The binder covers a largely helical surface of D-alanine--poly(phosphoribitol) ligase subunit 2 from a Lachnospiraceae bacterium, where aromatic and aliphatic side chains lie among acidic ones.

Target: MKKMKQVHLEDITRLLKEIQPLGNYEKDTPLYESGYVDSLTIFGRVLPELEKTYGIKVEPPELIPENFETPAAILKYLECKLS

Starting antibody Fv: VH: QVQLQESGAELVRPGASVKLSCKASGYTSTSYIMNWVKQRPGQGLEWIGNIRPSSGKTNYNQKFKDKATLTVDKSSNTAYIQLSSPTSEDSAVYYCTRSFLGPQYWGQGTTLTVSA VL: DIQLTQSPALMSASPGEKVTMTCSASSSVKEVYWYQQKPRSSPKPWIYLQSNLYSGVPARFSGSGSGTSYSLTISSMEAEDAATYYCQQLSRSSSTFGGGTKLELK

Folding the sequences together gives this model.
């Protein structure tokens, strides 16, 4: 269910920390290059939580670096999807 | 949409160094992994290695580490494979493929022919 | 060092038959992909992450597996499905392809 009109960077970094506790997450942390998020993690955990929390659907073609390379990119992607 | 455009077919003499290119479009970021794959006529697929455009870091299949050199030009989002001292065994189609999250994307392939 | 063994190397099927081919890894792998290739054509991405079909792939295709054992299944063979199918394991530092299964129309 869609419950939020605004999303903050902290919401994203907190989610990533819950999913992969060994990572250090700042606005520009490279998620794929660091290995904190891989394809199994994105499909099994990250995307389901984002879709549930924000009431959105992430299509596979949207999984590009501009949208998902960093927590800041994810924030911007979510802001676009919710507007 | 993600697109990989590879350079055109090449015909070279044995020993002449050759450099093939793969330009990524559909996004401007360098936060992905580019792989290279070889296929000889009538043969299967062989992974050559990969490169991370952001850092230039490479990993090679041991079979190819003395044959292939992978590089990248970040400003043009173009990956390269250079083949040293080509022989007839290097005649093949060379593919670039992009890894990030989810589906893999493939270039159209570049045919290299090393004349006898 | 991961080796992928595809079985059978060659098989035939009549239209309507169920087809199953396998890809066995020498040690546990996490990401397995499948490709369809026809003569004189580039490999076409077919299945990603064990079981997900790429856009445009007919629903009669399916993929399954985990650990060291993976399979591609065609629920009902069609003439256009005759091709060579390759499996691939992929990680951030390496990749391996299987030797292929050539599927012919009987």
């Amino acid at each position: 269910m869609k419950k939020m009109k605004q999303v903050h960077l902290e919401d994203i970094t907190r989610l990533l920390k819950e999913i992969q506790p060994l990572g250090n997450y700042e606005k520009d942390t490279p998620l794929y290059e660091s290995g904190y998020v891989d394809s199994l993690t994105i499909f099994g955990r990250v995307l389901p939580e984002l879709e549930k929390t924000y009431g959105i659907k992430v299509e596979p073609p949207e999984l590009i670096p501009e949208n998902f390379e960093t927590p800041a990119a994810i924030l911007k992607y979510l802001e676009c999807k919710l507007s | 949409q993600v697109q990989l455009q590879e350079s055109g077919a090449e015909l070279v003499r044995p020993g002449a160094s050759v450099k093939l290119s793969c330009k990524a479009s559909g996004y401007t970021s360098t936060s992905y992994i580019m792989n290279w794959v070889k296929q000889r006529p009538g043969q299967g697929l062989e992974w050559i290695g990969n490169i991370r455009p952001s850092s230039g870091k490479t990993n090679y299949n041991q079979k190819f580490k003395d044959k292939a050199t992978l590089t990248v030009d970040k400003s043009s989002n173009t990956a390269y494979i250079q083949l040293s001292s080509p022989t007839s065994e290097d005649s093949a189609v060379y593919y670039c493929t992009r890894s990030f999250l989810g589906p893999q994307y493939w270039g159209q392939g570049t045919t290299l022919t090393v004349s006898a | 060092d991961i080796q992928l063994t595809q079985s059978p190397a060659l098989m035939s099927a009549s239209p309507g038959e169920k087809v199953t081919m396998t890809c066995s890894a020498s040690s546990s792998v996490k990401e397995v992909y499948w490709y369809q290739q026809k003569p004189r054509s580039s490999p076409k991405p077919w299945i990603y992450l064990q079981s997900n079909l790429y856009s445009g792939v007919p629903a009669r295709f399916s993929g399954s597996g985990s650990g060291t054992s993976y399979s591609l299944t065609i629920s009902s063979m069609e003439a256009e499905d005759a091709a060579t199918y390759y499996c691939q394991q992929l990680s951030r530092s390496s990749s391996t392809f299987g030797g292929g299964t050539k599927l012919e129309l009987k």

The prefixes H: and L: mark the binder's heavy and light chains, each numbered sequentially; unprefixed residues belong to the target. All structures and binding outcomes here are computational estimates, and none has been measured.

Initially, CDR-H3 lies against Tyr32, Ile42 and the stretch around Pro65. CDR-H1 reaches Glu66 and Glu69, while the light chain covers Leu40 and Phe43. Each variant is built on and compared with the reference, the best design so far.

Q: What does H:F100V do in CDR-H3?

A: It is predicted to bind far more weakly. H:Phe100 nestles among Tyr32, Leu63, Ile64, Pro65 and Phe68, and its backbone hydrogen-bonds to Tyr32. Valine yields no reliable pose, probably because it cannot span this hydrophobic patch.

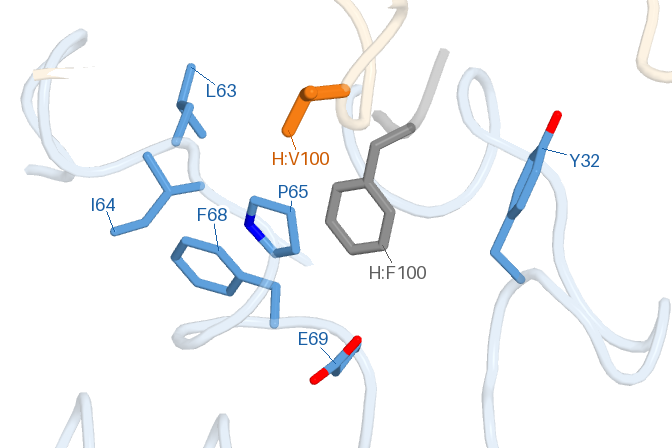
H:F100V near Tyr32, Pro65 and Phe68, with the old side chain gray, the new orange and target residues blue. Here and below, any dashes link polar atoms that lie close in one sampled model; the text goes by what most predictions agree on, which may be fewer bonds.

Q: How does H:F100I/L:L49I fare?

A: The calculation strongly disfavors it, leaving its placement uncertain. Isoleucine replaces both the ring at H:100 and the CDR-L2 leucine touching Ser39 and Phe43. Both swaps preserve hydrophobicity, so shape probably matters at one site or both.

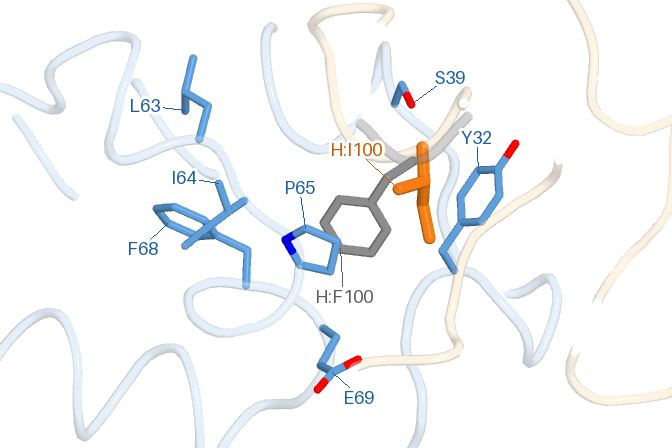
H:F100I among Tyr32, Leu63, Pro65 and Phe68.

Q: What follows from H:I33T/H:P103I?

A: Predicted binding is much weaker. Threonine gives up H:Ile33's contact with Tyr32, and H:103 trades Pro60 for Leu63. Despite gains elsewhere, CDR-H1 loses contacts with Pro65, Glu66 and Glu69, which may explain the decline.

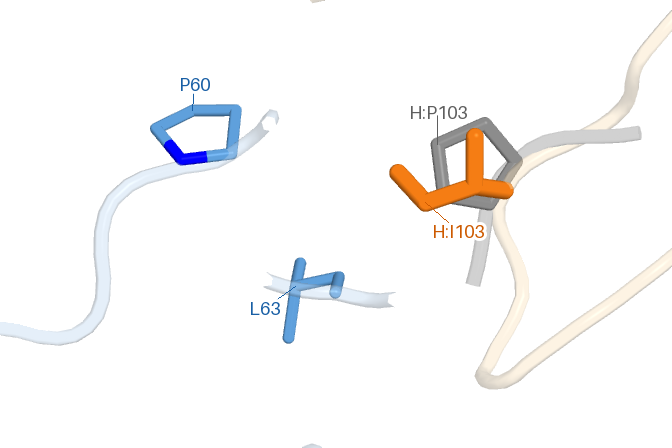
H:P103I beside Pro60 and Leu63.

Q: What about L:K30V in CDR-L1?

A: Predicted binding is about unchanged, so the reference stays. Valine keeps lysine's Leu40 contact and adds Phe43. The binder shifts, however, and gains at Glu33 and Leu63 appear to be offset by losses at Pro65 and Glu66.

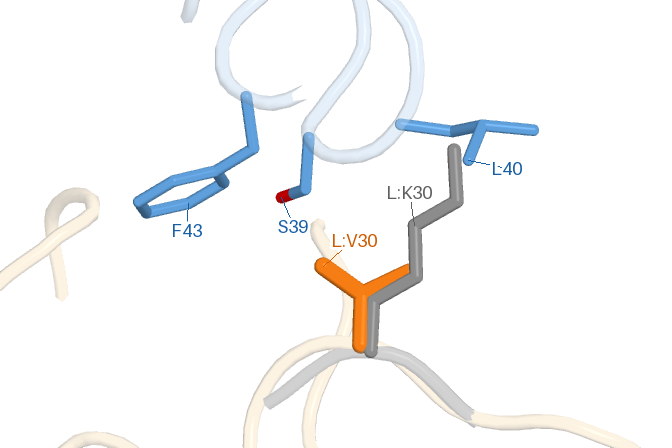
L:K30V near Leu40 and Phe43, with the old binder laid onto the new pose.

Q: How does H:F100R compare?

A: It is heavily disfavored by the calculation, with no dependable pose. Arginine is long, but its charge presumably suits the nonpolar patch around Ile64 and Phe68 poorly.

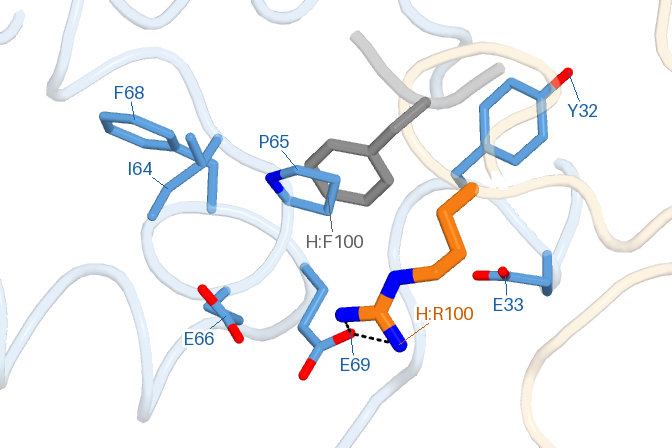
H:F100R with Tyr32, Ile64, Phe68 and Glu69.

Q: What happens with H:S29T/L:L49H?

A: This variant is predicted to bind far more weakly and cannot be placed reliably. H:Ser29 touches Pro65 and hydrogen-bonds to Glu66 and Glu69. Threonine's extra methyl might crowd that spot, or histidine might be too polar to replace leucine against Phe43.

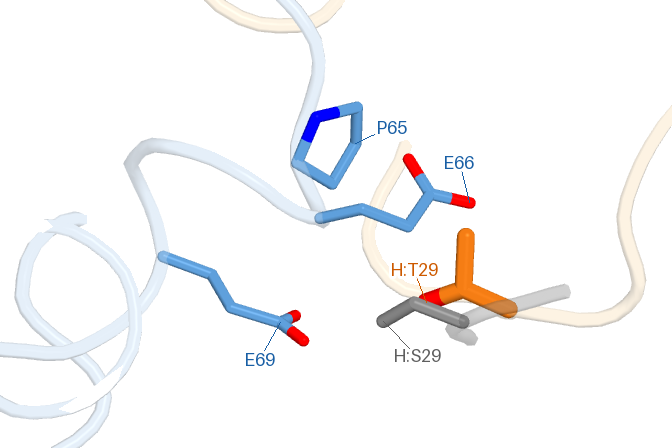
H:S29T beside Pro65, Glu66 and Glu69.

Q: And H:Y27H/H:F100Y/H:L101D/L:K30I?

A: The calculation strongly disfavors the set and finds no trustworthy pose. All four original residues touch the target. Aspartate is one suspect, since it puts negative charge where H:Leu101 meets Tyr32, Val37, Ile42 and the acidic Asp38.

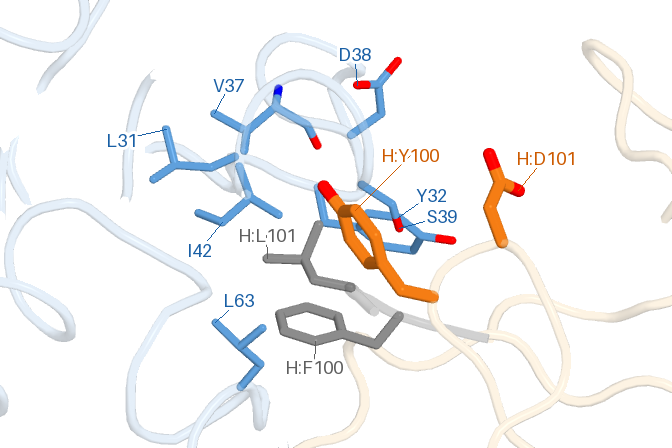
H:F100Y/H:L101D near Tyr32, Asp38 and Ile42, laid onto the earlier pose.

Q: What does H:Y32I do in CDR-H1?

A: Much weaker binding is predicted. The binder's tyrosine only grazes Glu33, whereas isoleucine rests against Pro65. Yet contacts with Glu66, Glu69 and Leu63 disappear elsewhere, suggesting that the tyrosine helps position the surrounding loops.

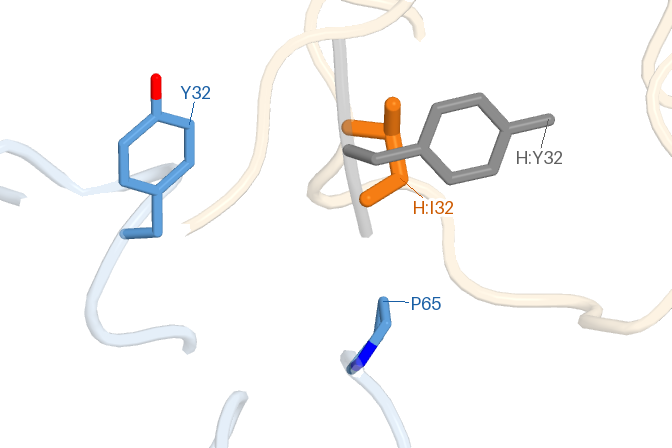
H:Y32I with the target's Tyr32 and Pro65.

Q: How does the framework swap L:Y48K fare?

A: It is strongly disfavored by the calculation. L:Tyr48 lies against Phe43, and with lysine no convincing pose emerges. A flexible, charged chain seems a poor substitute for that aromatic pairing.

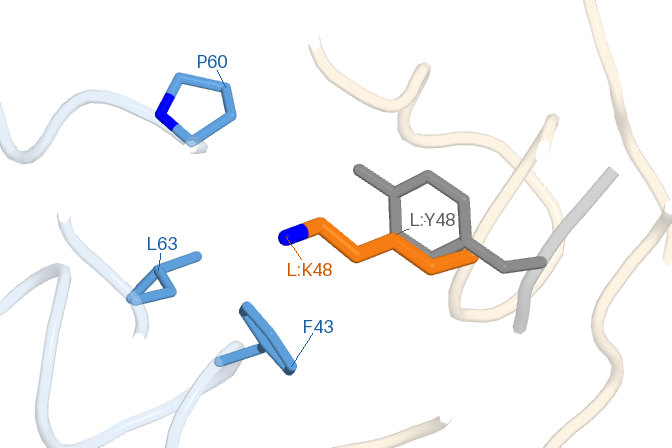
L:Y48K near Phe43, Pro60 and Leu63.

Q: What happens with H:L101F in CDR-H3?

A: It is predicted to bind more tightly and becomes the reference. Phenylalanine retains leucine's contacts with Tyr32, Val37, Asp38 and Ile42 and also reaches Leu31, plausibly covering more nonpolar surface. L:Arg92 gains a hydrogen bond to the Val37 backbone.

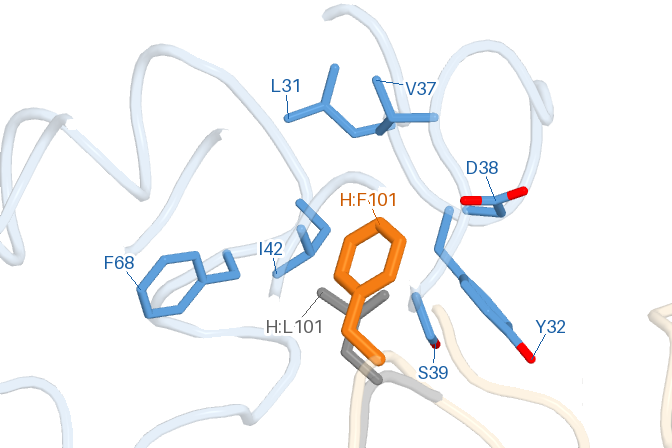
H:L101F among Leu31, Tyr32, Val37 and Ile42.

Q: What follows from H:Y27L/H:S29G/H:I33W/L:Y48E?

A: Computed binding is far weaker, and the pose is unresolved. The heavy-chain swaps alter residues touching Tyr32 and the Pro65 region, while glutamate replaces Phe43's aromatic partner. Their separate effects cannot be distinguished.

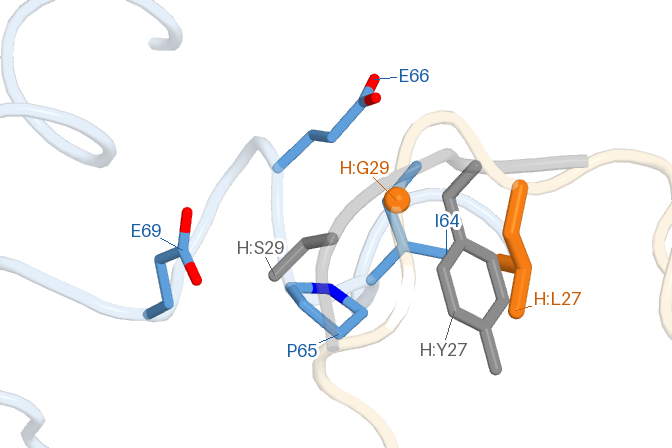
H:Y27L/H:S29G near Pro65, Glu66 and Glu69, laid onto the earlier pose.

Q: How does H:F101H/L:K30E compare?

A: It is predicted to bind more weakly. The smaller, more polar histidine loses Leu31 and Val37. L:Lys30 forms a salt bridge with Asp38 in this reference, and glutamate gives that up, touching Ser39 instead. Either loss could contribute, as could the vanished hydrogen bonds to Glu66.

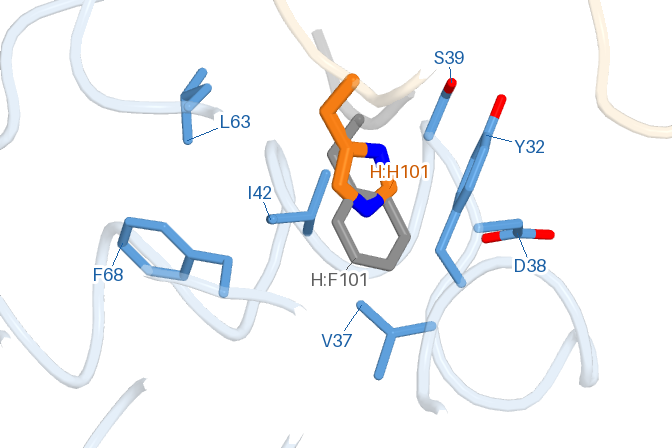
H:F101H beside Tyr32, Val37, Asp38 and Ile42.

Q: What about H:S99I/H:G102I in CDR-H3?

A: The calculation favors the pair, and both swaps carry forward. H:99 only brushes Tyr32, before and after. H:Ile102 gives up glycine's backbone hydrogen bond to Ser39 but leans against Phe43, and the H:Phe101 backbone now bonds to Ser39. This packing and new Leu63 contacts may outweigh losses at Glu66 and Leu31, though neither swap is tested alone.

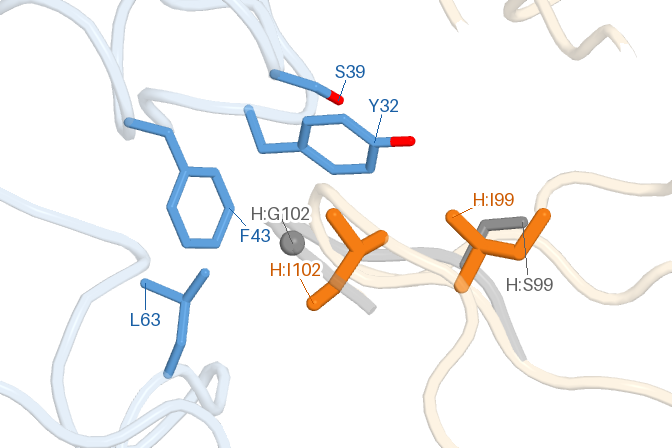
H:S99I/H:G102I with Tyr32, Ser39, Phe43 and Leu63.

Q: What does H:I33T/L:R92L do?

A: The calculation rates it about level, and neither swap is kept. Threonine makes scant contact with Tyr32, where isoleucine sits snugly. In CDR-L3, leucine loses arginine's current hydrogen bond to the Tyr32 backbone but touches Tyr32 and Glu33. The effects may be small, or may cancel.

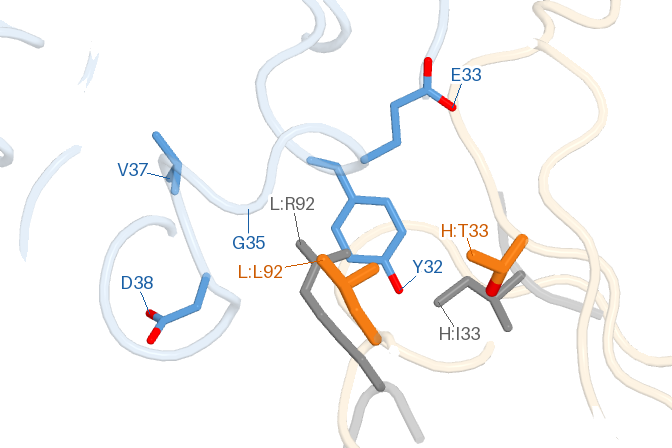
H:I33T/L:R92L around Tyr32, Glu33 and Gly35.

Q: And H:F101S/L:R92N?

A: This variant is predicted to bind far more weakly, without a credible pose. Both original side chains contact Tyr32, and the phenylalanine also reaches Val37, Ile42 and Leu63. Shorter polar replacements probably leave that surface poorly covered.

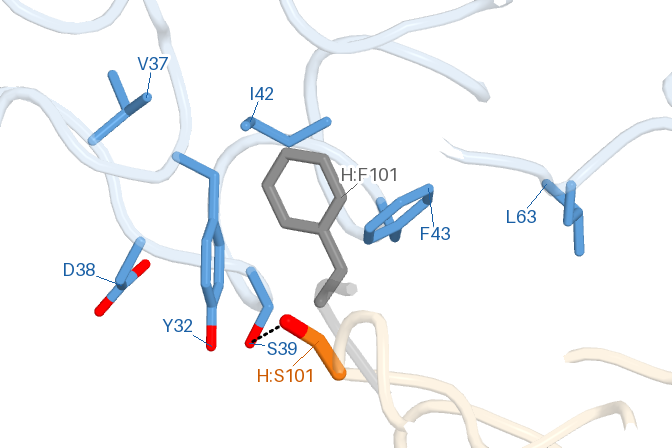
H:F101S among Tyr32, Val37, Ile42 and Leu63.

Q: How does H:F101L/H:P103I/L:R92L/L:S93T fare?

A: Tighter binding is predicted, making this the reference. H:Leu101 touches less than phenylalanine but keeps Tyr32, Ile42 and the backbone bond to Ser39. H:Ile103 skims Pro60, Pro61 and Leu63, where proline has no consistent contact. L:Leu92 lacks arginine's hydrogen bond but meets Tyr32 and Gly35, while L:93 remains unengaged. The heavy chain also gains contacts at Pro65 and Glu33, so the benefit may lie in the overall fit.

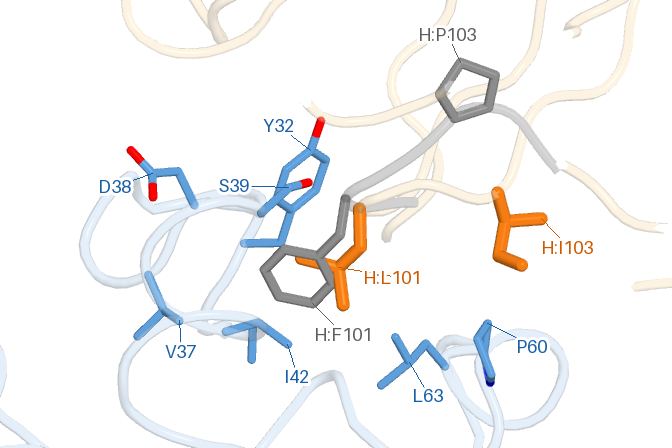
H:F101L/H:P103I with Tyr32, Ile42, Pro60 and Leu63.

Q: What happens with H:S29K/H:F100L/H:L101Y/L:Y33T?

A: The calculation disfavors it by a wide margin and offers no secure pose. The swaps remove a serine bonded to Glu69 and the ring beside Phe68, enlarge Ile42's partner, and shrink a tyrosine near Ser39. Losing H:Phe100 is a plausible cause, though not an isolated one.

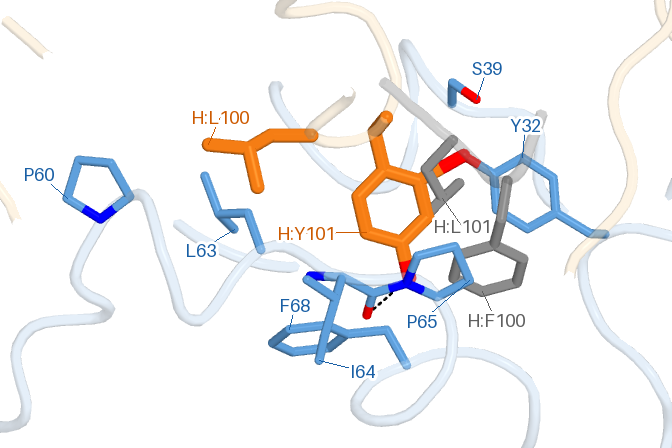
H:F100L/H:L101Y near Tyr32, Ser39, Pro65 and Phe68.

The best design overall carries H:S99I/H:G102I/H:P103I/L:R92L/L:S93T, with H:101 back at leucine. It has a confidently modelled interface and is predicted to bind far more tightly than the start.

Final design: VH: QVQLQESGAELVRPGASVKLSCKASGYTSTSYIMNWVKQRPGQGLEWIGNIRPSSGKTNYNQKFKDKATLTVDKSSNTAYIQLSSPTSEDSAVYYCTRIFLIIQYWGQGTTLTVSA VL: DIQLTQSPALMSASPGEKVTMTCSASSSVKEVYWYQQKPRSSPKPWIYLQSNLYSGVPARFSGSGSGTSYSLTISSMEAEDAATYYCQQLSLTSSTFGGGTKLELK

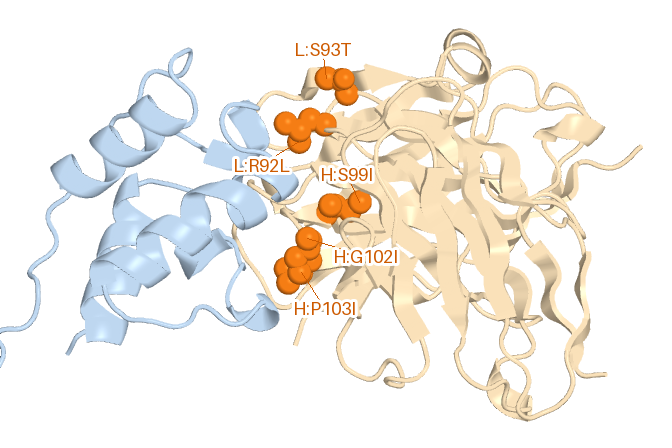
The final complex, with the target pale blue, the binder pale orange and side chains that differ from the start as orange spheres.

For this target, the predictions favor a hydrophobic CDR-H3. That means phenylalanine at H:100 between Tyr32 and Phe68, and leucine or phenylalanine at H:101 against Tyr32 and Ile42. Isoleucine at H:102, favored within a pair of swaps, joins L:Tyr48 and L:Leu49 around Phe43. H:Ile103 and L:Leu92 are likewise favored only in combination. At the acidic rim, the favored design keeps hydrogen-bond donors: H:Ser29 and H:Ser31 for Glu69, and H:Arg52 and H:Ser54 for Glu33.

The predictions argue against a smaller or charged residue at H:100, charge at L:48, and exchanging H:Tyr32 for isoleucine. Polar side chains at H:101 also look unsuitable, although that evidence comes entirely from combined swaps.